The starting design is a 69-residue minibinder whose first strand pairs with a strand of its target, a bacterial Roadblock/LC7 domain protein, while its sheet covers a neighboring helix. All structures here are predicted, and binding outcomes are computed from their interfaces rather than measured.

Target sequence: MSLTSELEELKGFKDFLILDEQGKVLLRQAKGAGFSQGVLSGYLASVYSIADRTTMPFTSNITEISFDGEGGSVLVMKGKDKYFMLLLEGTPSMGIARLKLRTLVDNYEQ

Starting binder: MFILDDDFPIDSMYFTNEDGEPFTAEVLRQYYDEDDNELVLEMRIDVNGKSVRLVAIIDLDTNRVRVRI

Structure prediction before any mutation:
């Protein structure tokens, strides 16, 4: 069973990436064309920087961020020193997606 | 990571903290500037009764981020 096989079973699965802290792609599993890698790395760094800076006075550390758009959703979780990014098209079940992605993150970093 | 193109405009952003509390951000504007190879995201974050507006500008050549509040 491949590392990403359970993610690939999610309804709407389109792309999965593991990135280092600078946004460099360490691993990618895409269905079809997937994401533009340059765009993804830039946004990840910006989004986490913004979230950390703007919410730090008001709340505890952020453990995940999700983005909803017209064509789908993006789910990002940070492990120890890597980002794990999942793109889902259409109207996915985000609860199931979060569970599967968290499991992968925890297993990857053991 | 986001797809920023005409097919996947971003409407909303959601955050979860270590205590399991969700927070929302409204995406006011997003676009890709091809001339400068930059992504721009304007948003408003509502957390614990505060509203913060900010603009993130991501230089895709350097991965440097500028933030305005």
């Amino acid at each position: 069973m491949s590392l990403t096989s359970e993610l690939e079973e999610l309804k709407g699965f389109k792309d999965f990436l593991i990135l280092d802290e600078q946004g460099k792609v360490l691993l990618r599993q895409a269905k079809g064309a997937g994401f533009s890698q340059g765009v993804l790395s830039g946004y990840l760094a910006s989004v986490y920087s913004i979230a950390d800076r703007t919410t730090m006075p008001f709340t505890s550390n952020i453990t995940e961020i999700s983005f909803d758009g017209e064509g789908g959703s993006v789910l990002v979780m940070k492990g120890k020193d890597k980002y794990f990014m999942l793109l889902l098209e259409g109207t996915p079940s985000m609860g199931i997606a979060r569970l599967k992605l968290r499991t992968l993150v925890d297993n990857y970093e053991q | 990571m986001f797809i920023l193109d005409d097919d996947f405009p971003i409407d909303s952003m959601y955050f979860t903290n270590e205590d399991g509390e969700p927070f929302t951000a409204e995406v006011l504007r997003q676009y890709y500037d091809e001339d400068d190879n930059e992504l721009v995201l304007e948003m408003r974050i509502d957390v614990n009764g505060k509203s913060v507006r900010l603009v993130a500008i991501i230089d895709l050549d350097t991965n440097r981020v500028r933030v305005r509040i």

Binder residues 11 to 16 form backbone hydrogen bonds along the target's Thr63 to Asp68. The binder's Phe15 rests against target Ala51, Ile62 and Ile65, and its other strands reach target Ser46, Ile50, Thr54 and Phe58. Each candidate makes its swaps in the parent sequence, the best binder so far, and is compared with it.

## Positions 11 and 63

What do Asp11Arg and Asn63His do together? Computed binding goes up, and both are kept. On the first strand, Arg11 retains the backbone bond to target Asp68, adds packing on Gly69 and Glu70, and forms a salt bridge with Glu70. On the fifth strand, Asn63 only grazed target Gly42, whereas His63 packs against Val39. A positive charge plausibly suits this acidic stretch, but either swap could account for the gain.

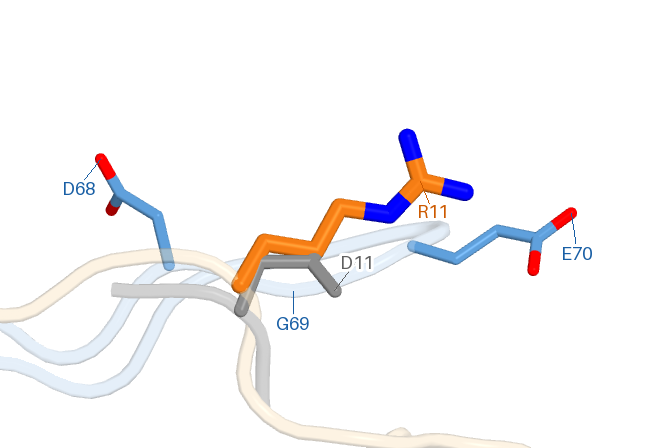
Asp11Arg beside target Asp68, Gly69 and Glu70, with the old side chain gray, the new one orange and the target's residues blue. Only one of the repeated predictions is pictured each time, with dashes for its possible hydrogen bonds; some don't hold up in repeat predictions, and the text doesn't count them.

## Positions 7 and 63

How does Asp7Asn fare with His63Lys? The candidate ranks far worse and has no reliable pose. Loop residue Asp7 had no lasting hold on the target, while His63 lay against target Val39. Losing the ring is a possible cause, though the swaps cannot be separated.

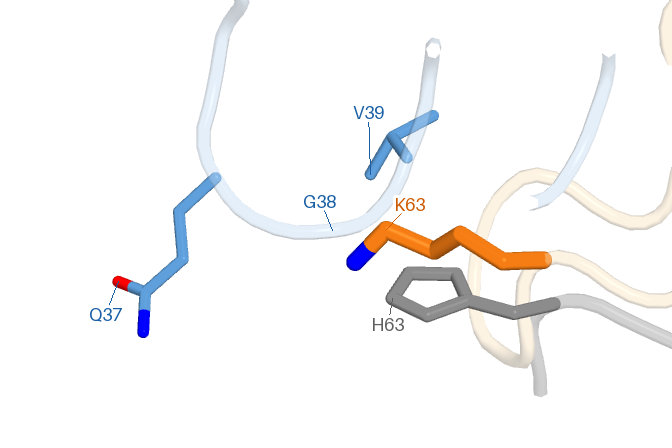
His63Lys laid onto the earlier pose, near target Gln37, Gly38 and Val39.

## Positions 4 and 41

What follows from Leu4Met and Leu41Phe? The predicted effect is negative, and the binder's placement becomes uncertain. Leu4, in the opening loop, packed on target Tyr43, which Leu41 on the third strand only brushed. Both replacements are hydrophobic, so shape may be the difficulty.

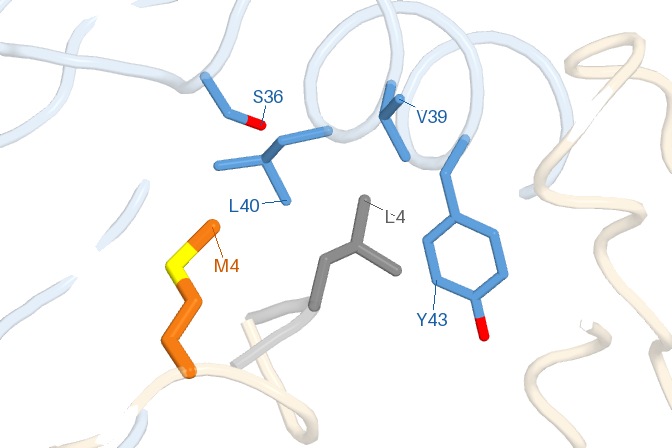
Leu4Met laid onto the earlier pose, near target Val39, Leu40 and Tyr43.

## Positions 4 and 13

And Leu4Tyr with Met13Gln? Computed binding drops sharply, with no trustworthy pose. Leu4 lay against target Tyr43, and first-strand Met13 against target Phe67. A polar amide may be a poor partner for that phenyl ring, but the bulkier tyrosine could also be responsible.

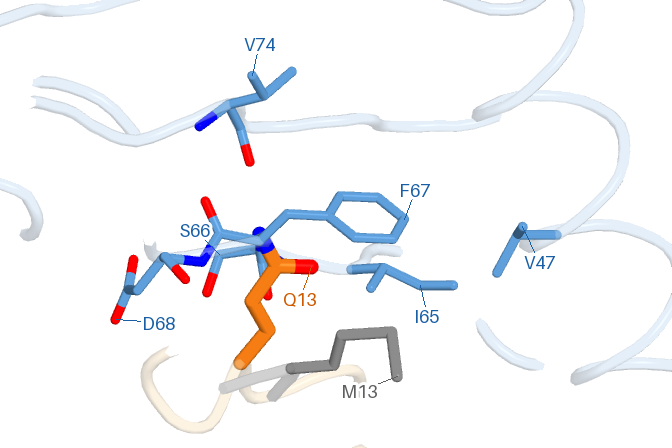
Met13Gln laid onto the earlier pose, near target Ile65, Phe67 and Val74.

## Position 16

What does Thr16Val do on the pairing strand? It is predicted to strengthen binding greatly and enters the parent sequence. Like threonine, valine bonds through its backbone to target Thr63 and Glu64 and packs on Glu64. The pose shifts, however: binder Pro9 engages target Glu70 and Met13 reaches Ile50, while Asn17 and Glu18 lose hydrogen bonds to target Ser60. Trading a hydroxyl for a methyl may seat the strand better, though the unchanged local contacts do not explain the gain.

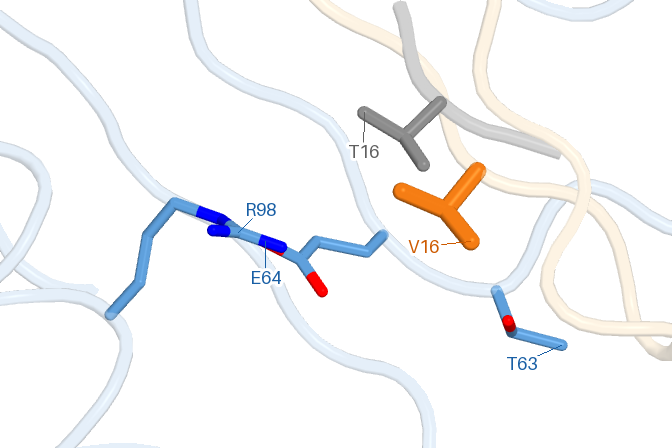
Thr16Val with target Thr63, Glu64 and Arg98.

## Positions 23 and 67

How do Phe23Asn and Val67Met fare? They rank far worse, and no dependable pose emerges. Phe23 on the second strand covered target Thr59, and Val67 on the fifth met target Arg53 and Thr54. Removing an aromatic ring or lengthening a compact side chain could each unsettle this packing.

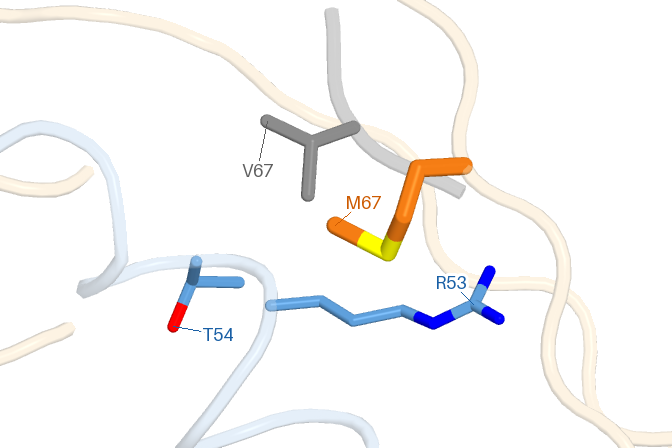
Val67Met with target Arg53 and Thr54.

## Position 14

What happens with Tyr14Arg? Computed binding goes down. This first-strand position keeps its backbone bond to target Ser66 and still packs on Arg98, but now brings a positive charge close to that arginine. Repulsion is the likely cost. Binder His63 also loses its bond to target Ser49, and Val67 leaves target Thr54.

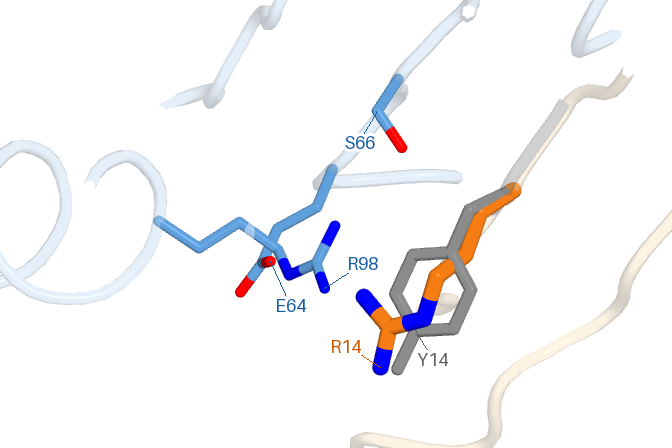
Tyr14Arg with target Glu64, Ser66 and Arg98.

## Position 54

What about Leu54Thr on the fourth strand? It is predicted to weaken binding. Both side chains touch the target's Thr54, but binder His63 now loses its contacts with target Ala45, Ser46 and Ser49. The shorter, more polar threonine may support the sheet less well against the helix.

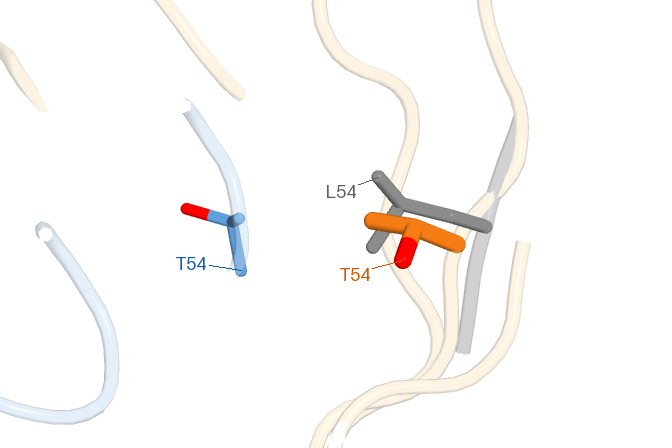
Binder swap Leu54Thr beside the target's Thr54.

## Positions 41 and 52

What comes of Leu41Met with Val52Ile? The predicted effect is strongly negative. Position 41 still only skims target Ile50, and fourth-strand position 52 still packs on target Phe58. Binder His63 loses its packing on target Ser46, but such modest contact changes leave the size of the drop unexplained.

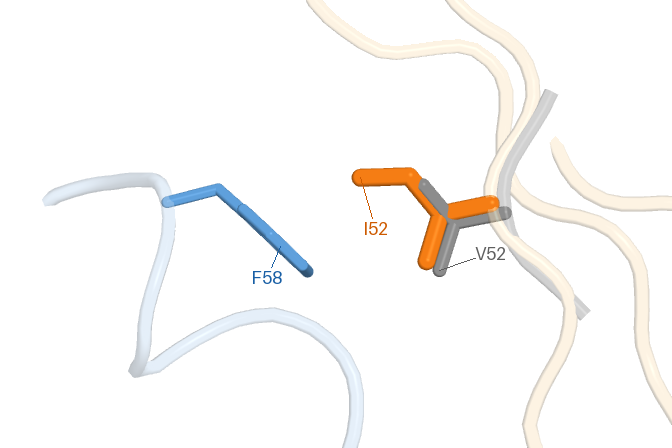
Val52Ile beside target Phe58.

## Positions 3 and 69

How do Ile3Leu and Ile69His, near opposite ends of the chain, fare? The candidate ranks better and becomes the parent sequence. Ile3 made a backbone bond to target Tyr43 and packed on Tyr43, Phe67, Gly72 and Val74; Leu3 rests on Phe35 instead. Position 69 has no persistent contact before or after. The contacts offer no clear reason for the gain, and neither swap can claim it alone.

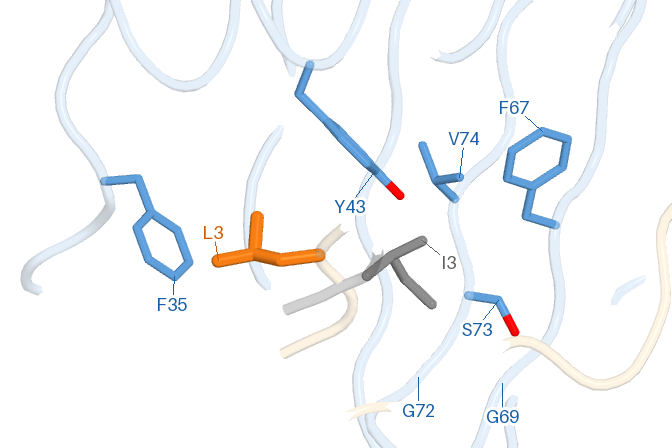
Ile3Leu with target Phe35, Tyr43, Phe67 and Val74.

## Positions 8 and 9

What do Phe8Lys and Pro9Ile do to the loop before the first strand? Computed binding falls. Phe8 lay on target Gly71, whereas Lys8 finds no steady partner. Ile9 keeps proline's backbone bond and packing with target Glu70, but binder Ile10 loses target Phe67 and Arg11 stops packing on Glu70. Without proline's rigid ring, the loop may hold its neighbors less firmly.

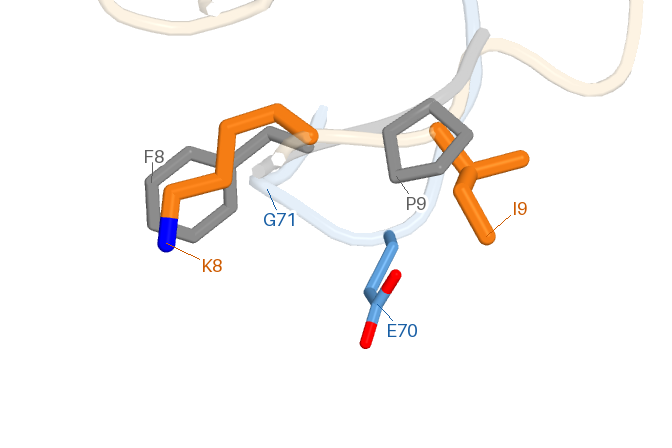
Pro9Ile and Phe8Lys near target Glu70 and Gly71.

## Positions 3 and 4

What is the effect of Leu3Ala with Leu4Val? The pair is predicted to weaken binding greatly. The leucines packed on target Phe35 and Tyr43 respectively, and neither replacement keeps a stable contact. The pose moves, and binder Phe8 takes over at target Phe35. The smaller side chains probably lack the reach for these aromatic rings.

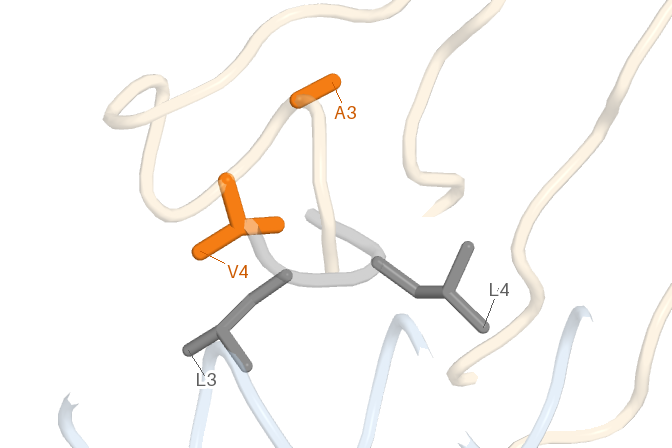
Leu4Val and Leu3Ala, with the old binder laid onto the new pose and no target residue close enough to draw.

## Positions 15 and 43

And Phe15Ala with Met43Ala? This candidate ranks far worse. Phe15 nestled among target Ala51, Thr55, Ile62, Ile65 and Phe67, of which alanine reaches only Ile62. On the third strand, Ala43 gives up methionine's contact with target Thr54, and the pose shifts. Together the swaps probably hollow out the hydrophobic center of the interface.

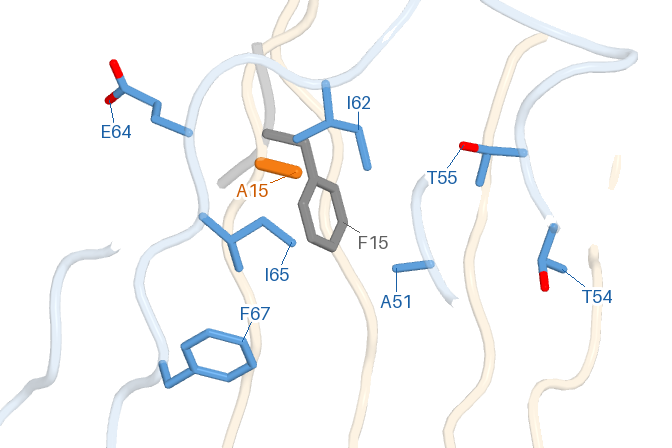
Phe15Ala among target Ala51, Thr55, Ile62, Ile65 and Phe67.

## Position 63

What does His63Gln do alone? Computed binding goes down steeply. In the parent sequence, His63 hydrogen-bonds to target Ser46 and the backbone of Gly42, packs on Gly42 and Ala45, and bonds through its own backbone to Ser49. Glutamine keeps only the Ser46 bond. A flat, polar ring seems to fit this helix surface in a way a flexible amide cannot.

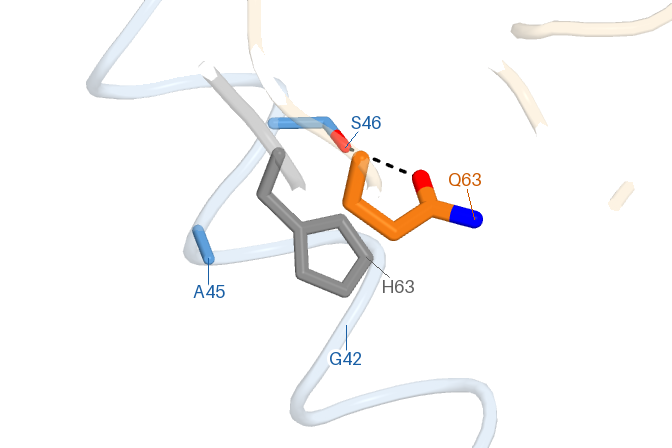
His63Gln with target Gly42, Ala45 and Ser46.

## Position 8

How does Phe8Lys fare by itself? The predicted effect is positive, and the swap is kept. Lys8 packs on target Glu70 as well as Gly71, although binder Leu3 leaves target Phe35. Its charge may suit the acidic loop, even without a salt bridge. Since the same parent sequence lost ground when Pro9Ile came too, that earlier drop points to replacing the proline.

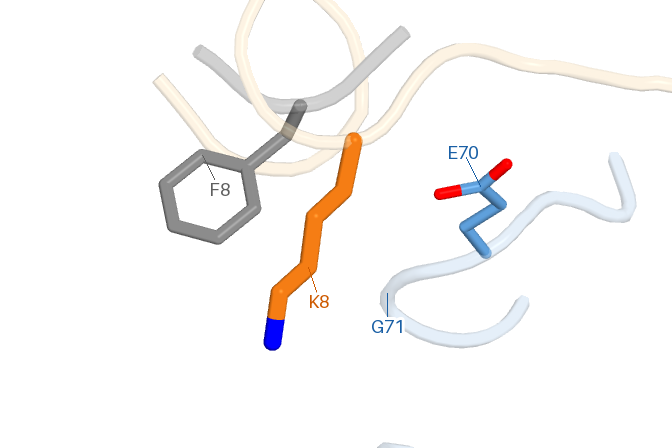
Phe8Lys beside target Glu70 and Gly71.

## Positions 52 and 58

What follows from Val52Lys and Ile58Leu, both on the fourth strand? They are predicted to strengthen binding and are carried forward. Lys52 packs on the target's Phe58 as valine did, presumably using its hydrocarbon stem. Binder position 58 trades target Ile50 for Ser46, while Ile45 loses target Thr54. These rearrangements do not reveal which swap helps.

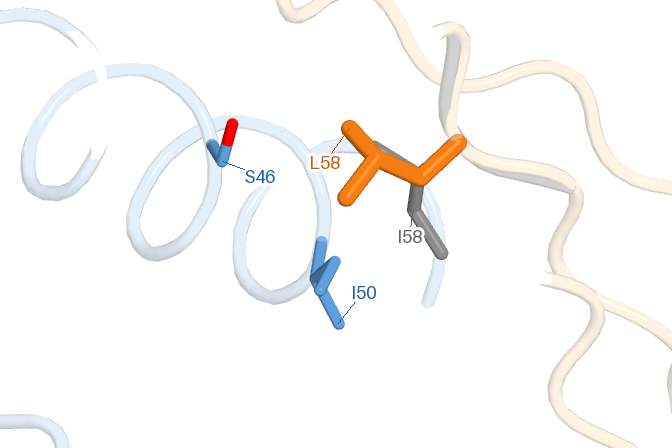
Ile58Leu with target Ser46 and Ile50.

## Positions 4 and 12

What about Leu4Tyr with Ser12Gln? The candidate ranks worse and is set aside. Tyr4 still packs on target Tyr43, and first-strand Gln12 keeps the backbone bond to Asp68. Nearby, binder Phe2 loses target Lys14 and its bond to Tyr43, while Leu3 leaves target Gly69 and gains Tyr43. Tyrosine may crowd the opening loop, though it is never tested alone.

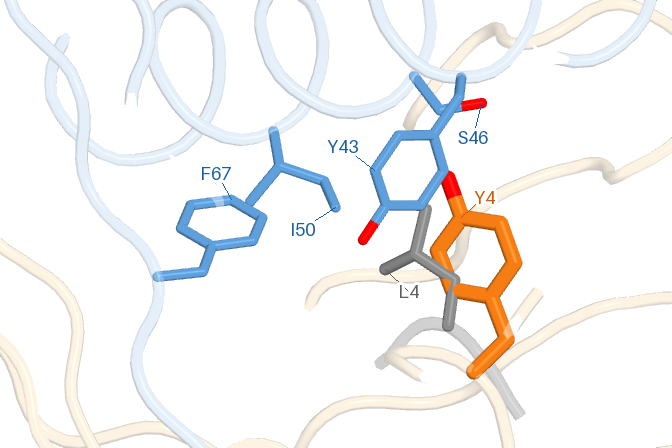
Leu4Tyr with target Tyr43, Ser46, Ile50 and Phe67.

## What the target favors

The best design carries Ile3Leu, Phe8Lys, Asp11Arg, Thr16Val, Val52Lys, Ile58Leu, Asn63His and Ile69His. It ranks far better than the start, with a confidently predicted interface.

Final binder: MFLLDDDKPIRSMYFVNEDGEPFTAEVLRQYYDEDDNELVLEMRIDVNGKSKRLVAILDLDTHRVRVRH

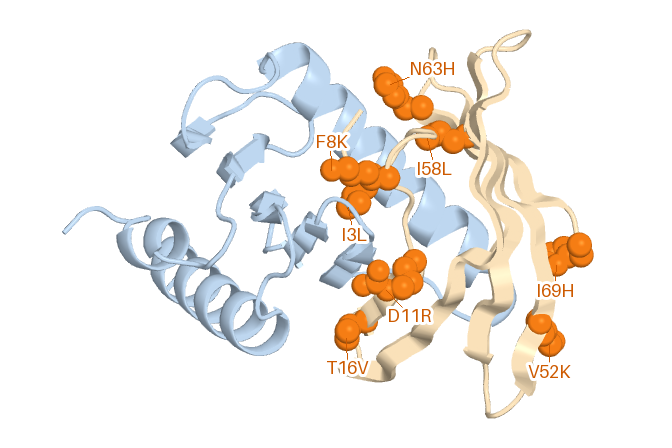
The final complex, with the target pale blue, the binder pale orange and the side chains that differ from the start as orange spheres.

The predictions favor a binder strand paired along target Thr63 to Asp68, with valine at binder position 16 and large hydrophobic side chains, Met13 and Phe15, facing target Ile50, Ile65 and Phe67. Against the target's helix they favor the polar ring of His63 and the nonpolar bulk of Leu54, with Met43 alongside. Near target Glu70, they favor Lys8 beside a rigid Pro9, and probably Arg11. Leucines at binder positions 3 and 4 suit the patch around target Phe67 and Tyr43, though that evidence comes from paired swaps.

The predictions argue against a positive charge at binder position 14 beside target Arg98, glutamine at 63, threonine at 54, and shrinking the hydrophobic pairs at 3 and 4 or at 15 and 43.